The target is the sulfur carrier protein ThiS from Capsulimonas: MKIIVNGDERACDEGATIGSFLEGRNLPSKMVVVEYNGEILRRELYGETSLSEGDVLEIVQMMAGG

The starting binder is an antibody Fv: VH: QVQLQESGPGLVKPSQTLSLSCTVSGGSISEKFVLWSWIRQYPGKGLEWIGYIIGKEQTEYNPSLKSRITISQHTSENQFSLKLNSVTVADTAVYYCARWQLEREGGSAIDIWGQGTMVTVSS VL: QSVLTQPPSASGSPGQSVTISCTGTSSNIGRGFYVSWYQHHPGKAPKLIISENSKRPSGVPDRFSGSKSGNTASLTVSGLQAEDEAEYYCSSYDIDYPIVFGGGTKLTVL

Here is the predicted structure of the unmutated complex.
């Protein structure tokens, strides 16, 4: 299925959650802020928030490193 | 230009709750991708990060203080607050509120600090 | 105790250069996280002087410079002036704590 991440289309697996999507990209939940469809999502909800076709994510790393 | 000002009591008795507010002026508490933060400085010692809030309720707290902290946004007053429960003399410090801007030119950093407010915990 | 180690004091004469070190671990600076530096004059708000290891915010004089190598970041203040007398703090992200600070360095201008 396809979602929008930081303005770009990305493919993700069927049944993926925000938690599994972040794990697949090696992004620890404490290091990011996720805006899910216009709202900041609480970190405890990442593992139970299923992704759907056309979902819009903004993912910002808190301390970007080189 | 954005400014931050702490307010609250300067003296708190042991076992009570320390309550502080930070008023944001020249900007909005609802600014995207800002971690509204609390930091403290012990007398004659260094800085300790306390915690932050982003959005309505996404918080992160210093693990050593986590059980005693609540940070909240108060959007209608353009403020955010700190409550620290069950204080002891060890909580005596200067308390700063701060803006931690995630998407700034020059990288993520705390780019605005309040002037600080001294809080003494004493019987 | 602070996670990042700074010397407690440093000094120099007007016009000289001073370098302040900030040493971390593989959970913070050594993992590649950015280092920021803050200047704090007593009684005033702390001020960001270096972000992203080496970048100066607008309004910070170019005599302040930062660098990082391995686990250690450095702040260099060249052309020392009396107004540079202050406390200096480094900070970094940490995988176990969202943000950590150094213990601070009191810079004295002789």
């Amino acid at each position: 299925m396809k979602i929008i991440v930081n303005g770009d289309e990305r493919a993700c697996d069927e049944g993926a959650t925000i938690g599994s999507f972040l794990e697949g990209r090696n992004l620890p939940s404490k290091m990011v802020v996720v805006e899910y469809n216009g709202e900041i999502l609480r970190r405890e909800l990442y593992g139970e928030t299923s992704l759907s076709e056309g979902d819009v994510l903004e993912i910002v790393q808190m301390m970007a490193g080189g | 230009q954005v400014q931050l000002q702490e307010s609250g009591p300067g003296l708190v008795k042991p076992s009570q709750t320390l309550s502080l507010s930070c008023t944001v002026s020249g900007g909005s508490i609802s600014e995207k991708f800002v971690l509204w933060s609390w930091i403290r400085q012990y007398p004659g010692k260094g800085l300790e990060w306390i915690g932050y809030i982003i959005g309505k309720e996404q918080t992160e707290y210093n693990p050593s203080l986590k059980s005693r902290i609540t940070i909240s946004q108060h959007t209608s007053e353009n403020q955010f607050s700190l409550k620290l429960n069950s204080v002891t003399v060890a909580d005596t410090a200067v308390y700063y509120c701060a803006r931690w801007q995630l998407e700034r030119e020059g990288g993520s950093a705390i780019d605005i600090w309040g002037q600080g407010t001294m809080v003494t915990v004493s019987s | 105790q602070s996670v990042l180690t700074q010397p407690p004091s440093a000094s120099g004469s007007p016009g000289q250069s001073v370098t302040i070190s900030c040493t971390g671990t593989s959970s913070n600076i050594g993992r590649g996280f950015y280092v920021s530096w803050y200047q704090h004059h007593p009684g005033k708000a702390p001020k960001l002087i270096i972000s992203e290891n080496s970048k100066r915010p607008s309004g910070v004089p170019d005599r302040f410079s930062g660098s990082k190598s391995g686990n250690t970041a450095s702040l260099t203040v060249s052309g020392l002036q009396a107004e540079d007398e202050a406390e200096y703090y480094c900070s970094s992200y940490d995988i176990d704590y969202p943000i950590v600070f150094g213990g601070g360095t009191k810079l004295t201008v002789l």

The site spans a strand surface (V33, E35, E58, V60), a neighboring stretch carrying I40, R42 and R43, the helical residues K30 and M31, and the tail from M62 to G66. At the start, the heavy chain covers the strands and the arginines, while the light chain reaches the helical pair and shares the tail. Binder residues carry the prefix H: or L: and are numbered sequentially along each chain; target residues have no prefix. Every structure and outcome here comes from a predictive model, with no binding measured.

## Candidate 1: H:K56S

H:K56S is predicted to be neutral. Neither the lysine nor the serine at this CDR-H2 position holds a steady contact with the target, so the charge appears dispensable. The starting design remains the current lead.

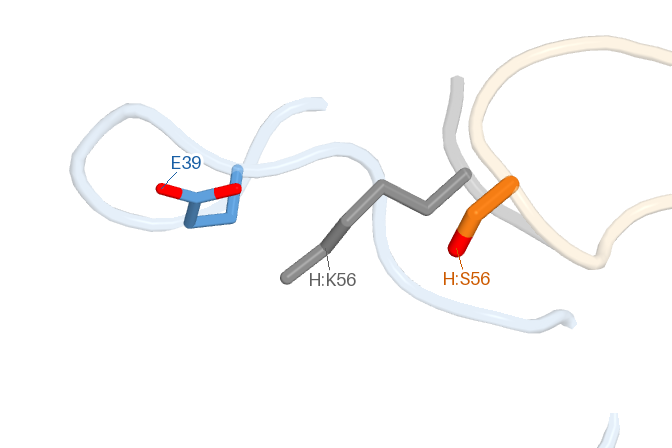
H:K56S near E39, with the old side chain in gray, the new one in orange and the target in blue. The close-ups each come from a single predicted structure, whose polar contacts are dashed; a bond that most other predictions lack is treated as absent in the text.

## Candidate 2: L:Y34F

By the score, L:Y34F ties with the current lead and is not kept. In CDR-L1, the tyrosine lies against A64 and G65, while phenylalanine keeps only A64. The hydroxyl seems to add little.

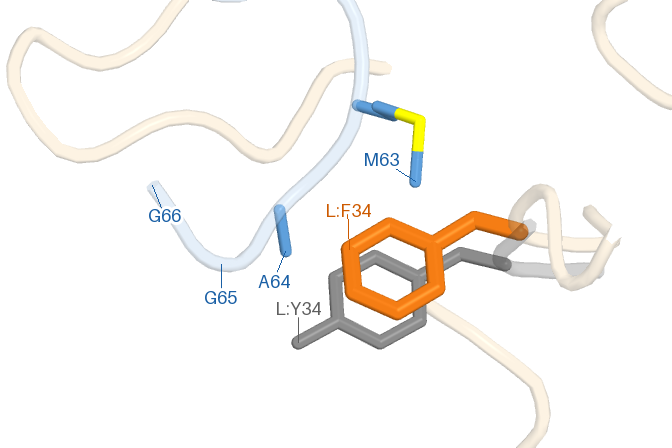
L:Y34F beside the tail residues M63 to G66.

## Candidate 3: H:Q101R + L:Y93L

Together, H:Q101R + L:Y93L make no predicted difference. Position H:101 in CDR-H3 has no steady contact either way. In CDR-L3, leucine keeps the tyrosine's contact with M63 but gives up M31, M62 and a hydrogen bond to the K30 backbone. Meanwhile H:R104 reaches N6, which might offset the loss. Neither change is kept.

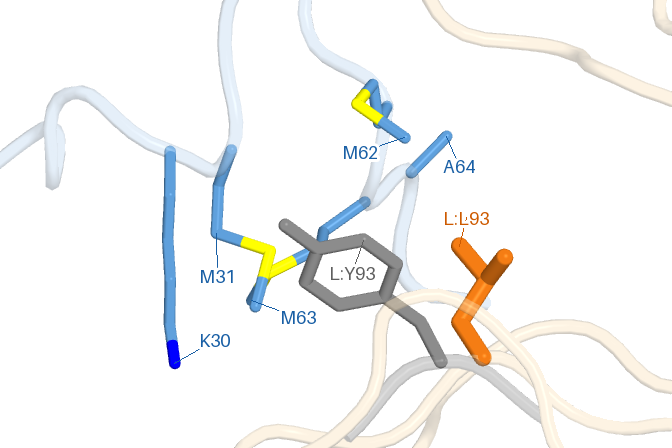
L:Y93L with K30, M31 and M62 to A64.

## Candidate 4: H:I54V + H:E57D

H:I54V + H:E57D is predicted to bind better and becomes the current lead. Both changes shorten a CDR-H2 side chain by one carbon. The valine still touches V33 but releases I40, which H:F33 picks up. The glutamate only rested against R42, whereas the aspartate also forms a salt bridge with it. That charge pairing and the repacking around I40 are both plausible contributors, and this candidate cannot separate them.

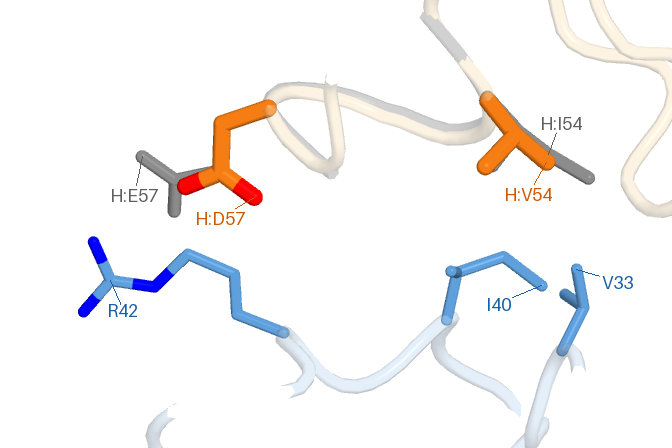
H:I54V + H:E57D with V33, I40 and R42.

## Candidate 5: H:F33S + H:D57E

H:F33S + H:D57E is far inferior by the score and is dropped. The phenylalanine in CDR-H1 spreads across V33, E35, I40, E58 and V60, and serine holds none of them. H:L102 also loses M62, although H:V54 gains I40.

The restored glutamate keeps the salt bridge to R42, so that bond does not require aspartate. Losing a broad ring from a largely hydrophobic surface is the likelier cause, though neither change is tested alone.

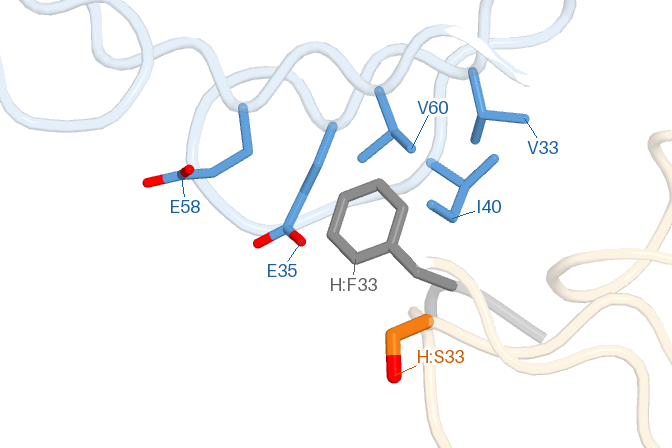
H:F33S against V33, E35, I40, E58 and V60.

## Candidate 6: H:G106S

With H:G106S, the score is essentially unchanged. This CDR-H3 glycine only grazes A64, and serine finds no lasting partner. Elsewhere, H:V54 gains I40 while H:R104 loses a salt bridge to E58. The current lead stays.

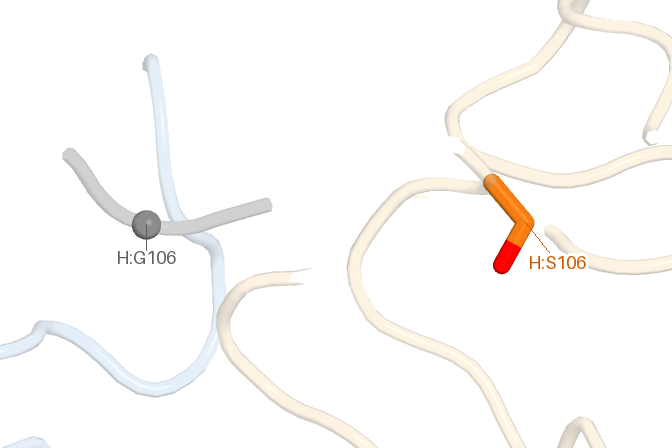
H:G106S, with the old binder overlaid on the new pose and no target residue close enough to draw.

## Candidate 7: L:Y34F

Tried on the updated lead, L:Y34F is again predicted to be neutral and is set aside. The tyrosine now runs along A64, G65 and G66, and phenylalanine meets only A64, while H:L35 gains M62. Side-chain contact with the terminal glycines seems to count for little.

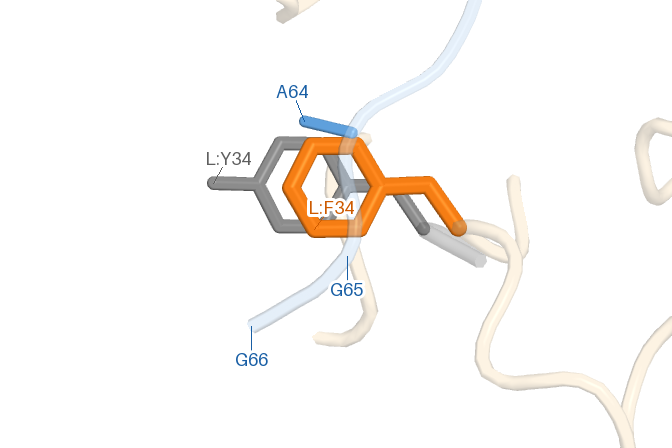
L:Y34F alongside A64, G65 and G66.

## Candidate 8: H:K56R + L:D94K

H:K56R + L:D94K is predicted to bind about as well as the current lead, which stays. The arginine merely brushes E39, with no salt bridge. Position L:94 in CDR-L3 has no steady contact with either charge. Added positive charge probably needs a well-placed partner to matter.

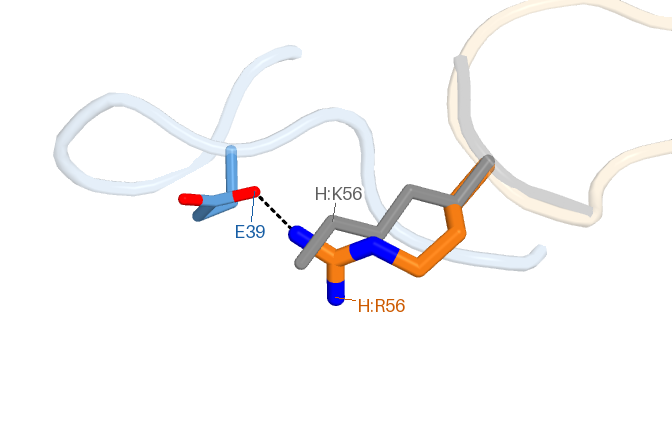
H:K56R next to E39.

## Candidate 9: H:Y52R + H:G55A

The pair H:Y52R + H:G55A is predicted to be strongly deleterious and is discarded. In the current lead's CDR-H2, H:Y52 hydrogen-bonds to R43 and leans on M62, and H:G55 lightly touches I40.

The new complex cannot be placed with confidence, so there are no new contacts to read. Arginine might repel R43, or alanine might strain a loop that relies on glycine's flexibility. Either change could be responsible.

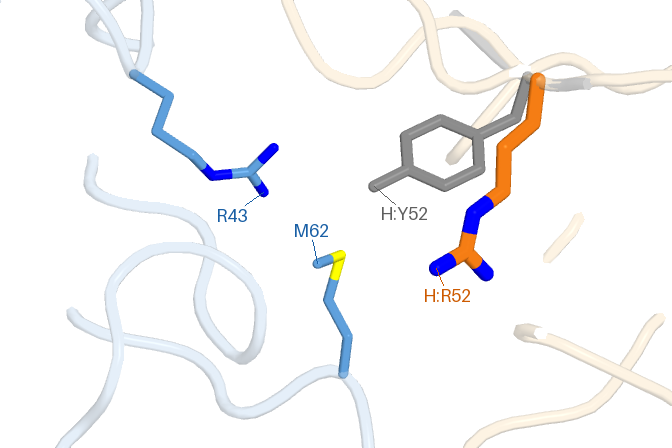
H:Y52R with R43 and M62.

## Candidate 10: H:S108N

H:S108N scores level with the current lead and is not adopted. This CDR-H3 serine skims M62, and asparagine skims M63 instead. One marginal contact replaces another.

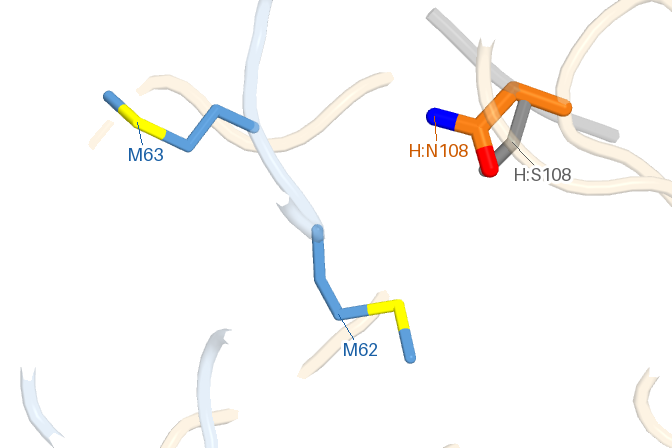
H:S108N near M62 and M63.

## Candidate 11: L:Y34W

The predicted effect of L:Y34W is negligible, so the tyrosine stays. Like phenylalanine, tryptophan keeps A64 and lets go of G65 and G66. All three aromatics fare alike, perhaps because this end of the tail has so little side chain for a larger ring to cover.

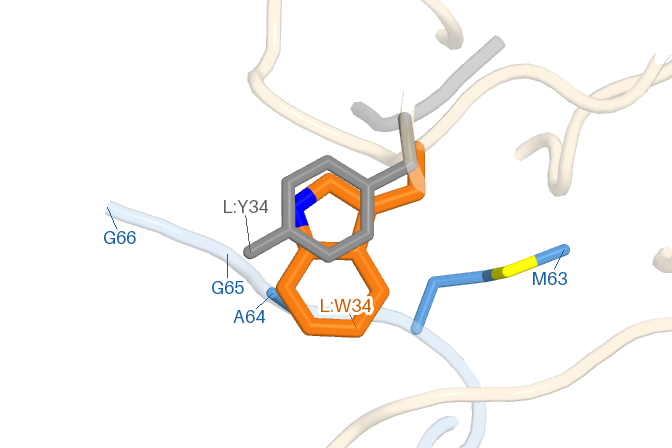
L:Y34W beside M63 to G66.

## Candidate 12: H:Q58L

On its own, H:Q58L is predicted to be beneficial, and it joins the current lead. The CDR-H2 glutamine touched R43 and hydrogen-bonded to its backbone. Leucine forfeits that bond but nestles against I40, R42 and R43, while H:V54 gains I40 and H:L35 gains M62.

Arginine has a long hydrocarbon stem beneath its charged tip. Together with I40, the two stems probably offer a greasy patch that suits leucine better than an amide.

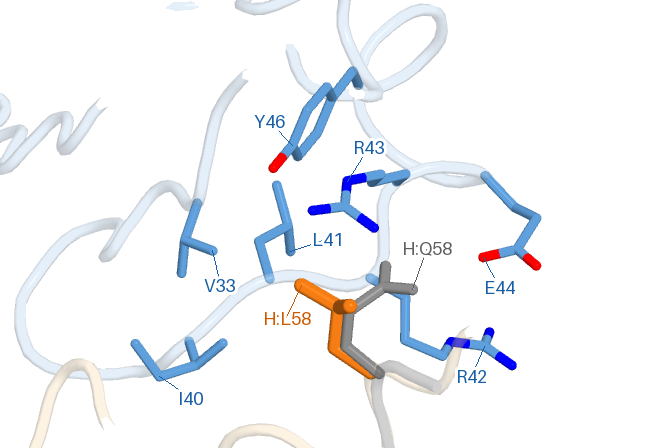
H:Q58L among I40, R42, R43 and neighboring target residues.

## Candidate 13: H:E60D + H:W100F

H:E60D + H:W100F is neither superior nor inferior by the score, and the current lead holds. At H:60 in CDR-H2, the shorter acid still forms the salt bridge with R43. In CDR-H3, phenylalanine loses the tryptophan's contact with M62, and a hydrogen bond from H:S108 to the M62 backbone goes too. Other residues cover that methionine in the current lead, which may explain the tolerance.

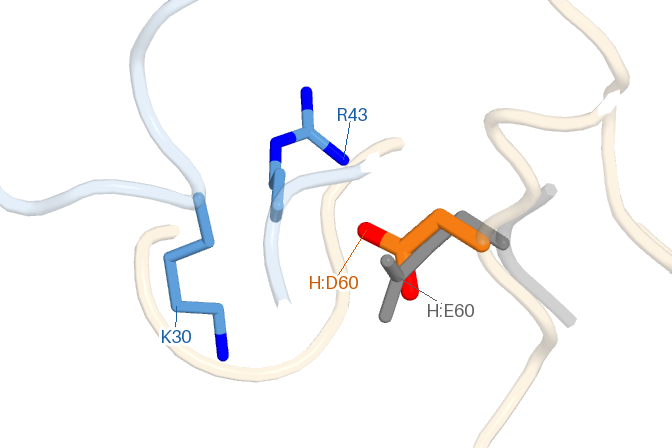
H:E60D with K30 and R43.

## Candidate 14: H:E103Y

H:E103Y is superior by the score and becomes the current lead. The CDR-H3 glutamate has only glancing contact with V60 and Q61, and the tyrosine only with V60. Farther off, L:Y34 gains G66 and L:Y93 loses its hydrogen bond to the K30 backbone. These contacts do not explain the improvement.

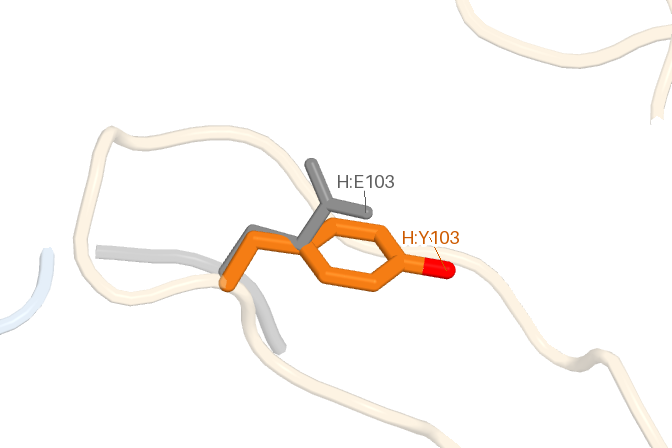
H:E103Y, with no target residue near enough to be drawn.

## Candidate 15: H:F33Y + H:S108E

H:F33Y + H:S108E is predicted to bind worse and is not kept. Tyrosine retains V33, I40 and V60, but trades packing against E35 for a hydrogen bond and loses E58. Nearby, H:V54 shifts from I40 to V33, and H:L102 loses V33. At H:108, glutamate only grazes M62, where serine now bonds to the backbone.

The hydroxyl may unsettle the hydrophobic cluster, or the acid may sit poorly beside methionine. The pairing leaves this open.

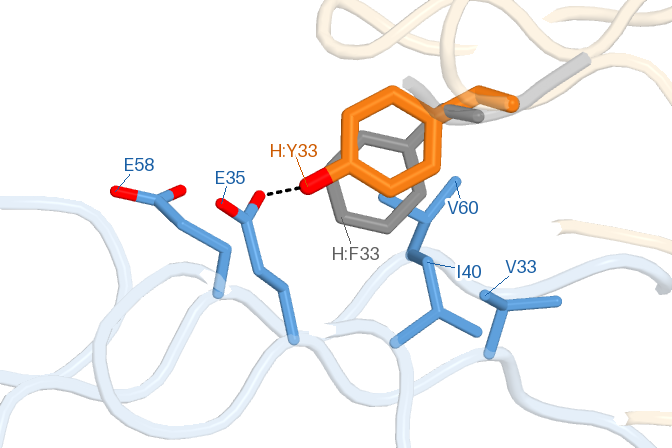
H:F33Y against V33, E35, I40, E58 and V60.

## Candidate 16: L:Y93L

Alone this time, L:Y93L is predicted to be neutral and is not carried forward. Leucine keeps M63 but loses A64. L:F33 moves onto M31 and M63, while L:Y34 releases G66. As in candidate 3, a smaller hydrophobic side chain appears sufficient here.

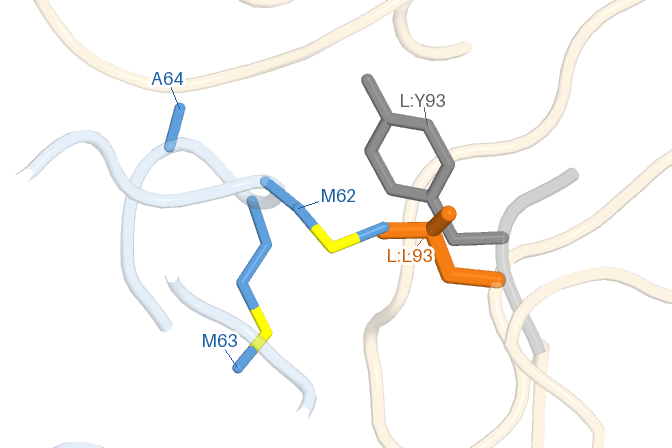
L:Y93L with M62, M63 and A64.

## The final design

The best design overall is candidate 14, carrying H:I54V + H:E57D + H:Q58L + H:E103Y. It is far superior to the start by the score, and its modelled interface is confident.

Its sequence is: VH: QVQLQESGPGLVKPSQTLSLSCTVSGGSISEKFVLWSWIRQYPGKGLEWIGYIVGKDLTEYNPSLKSRITISQHTSENQFSLKLNSVTVADTAVYYCARWQLYREGGSAIDIWGQGTMVTVSS VL: QSVLTQPPSASGSPGQSVTISCTGTSSNIGRGFYVSWYQHHPGKAPKLIISENSKRPSGVPDRFSGSKSGNTASLTVSGLQAEDEAEYYCSSYDIDYPIVFGGGTKLTVL

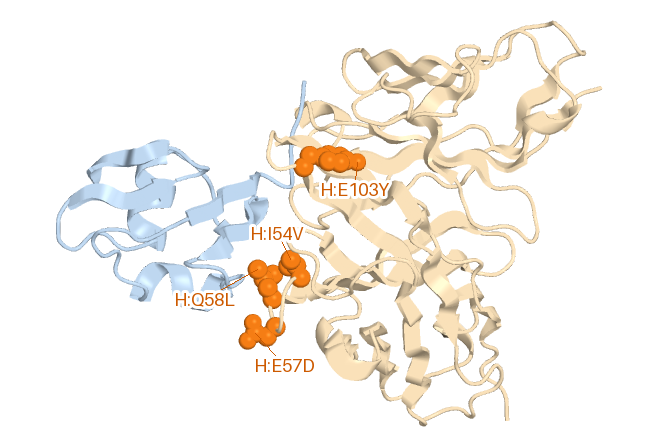
The final complex, with the target in pale blue, the binder in pale orange and the changed side chains as orange spheres.

## What this target wants

The predictions favor a hydrophobic center with charged partners around it. H:F33 and H:L102 cover V33 and V60, and H:V54 and H:L58 meet I40. H:Y52, H:L35, H:W100 and H:L102 surround M62. Acids at H:57 and H:60 pair with R42 and R43, and either acid length can make the bridge. H:K32 and H:R104 pair with E35 and E58.

The clearest single-change preferences are leucine over glutamine at H:58 and, for reasons unresolved, tyrosine over glutamate at H:103. The light chain holds the tail largely through hydrogen bonds to its backbone, and it accepts any of the tested aromatics at L:34 and either tyrosine or leucine at L:93.

The predictions also favor keeping H:F33, H:Y52 and H:G55 and avoiding an acid at H:108, although each warning comes from a paired change. Adjusting charge at positions with no steady contact, such as H:56 and L:94, brings no predicted gain.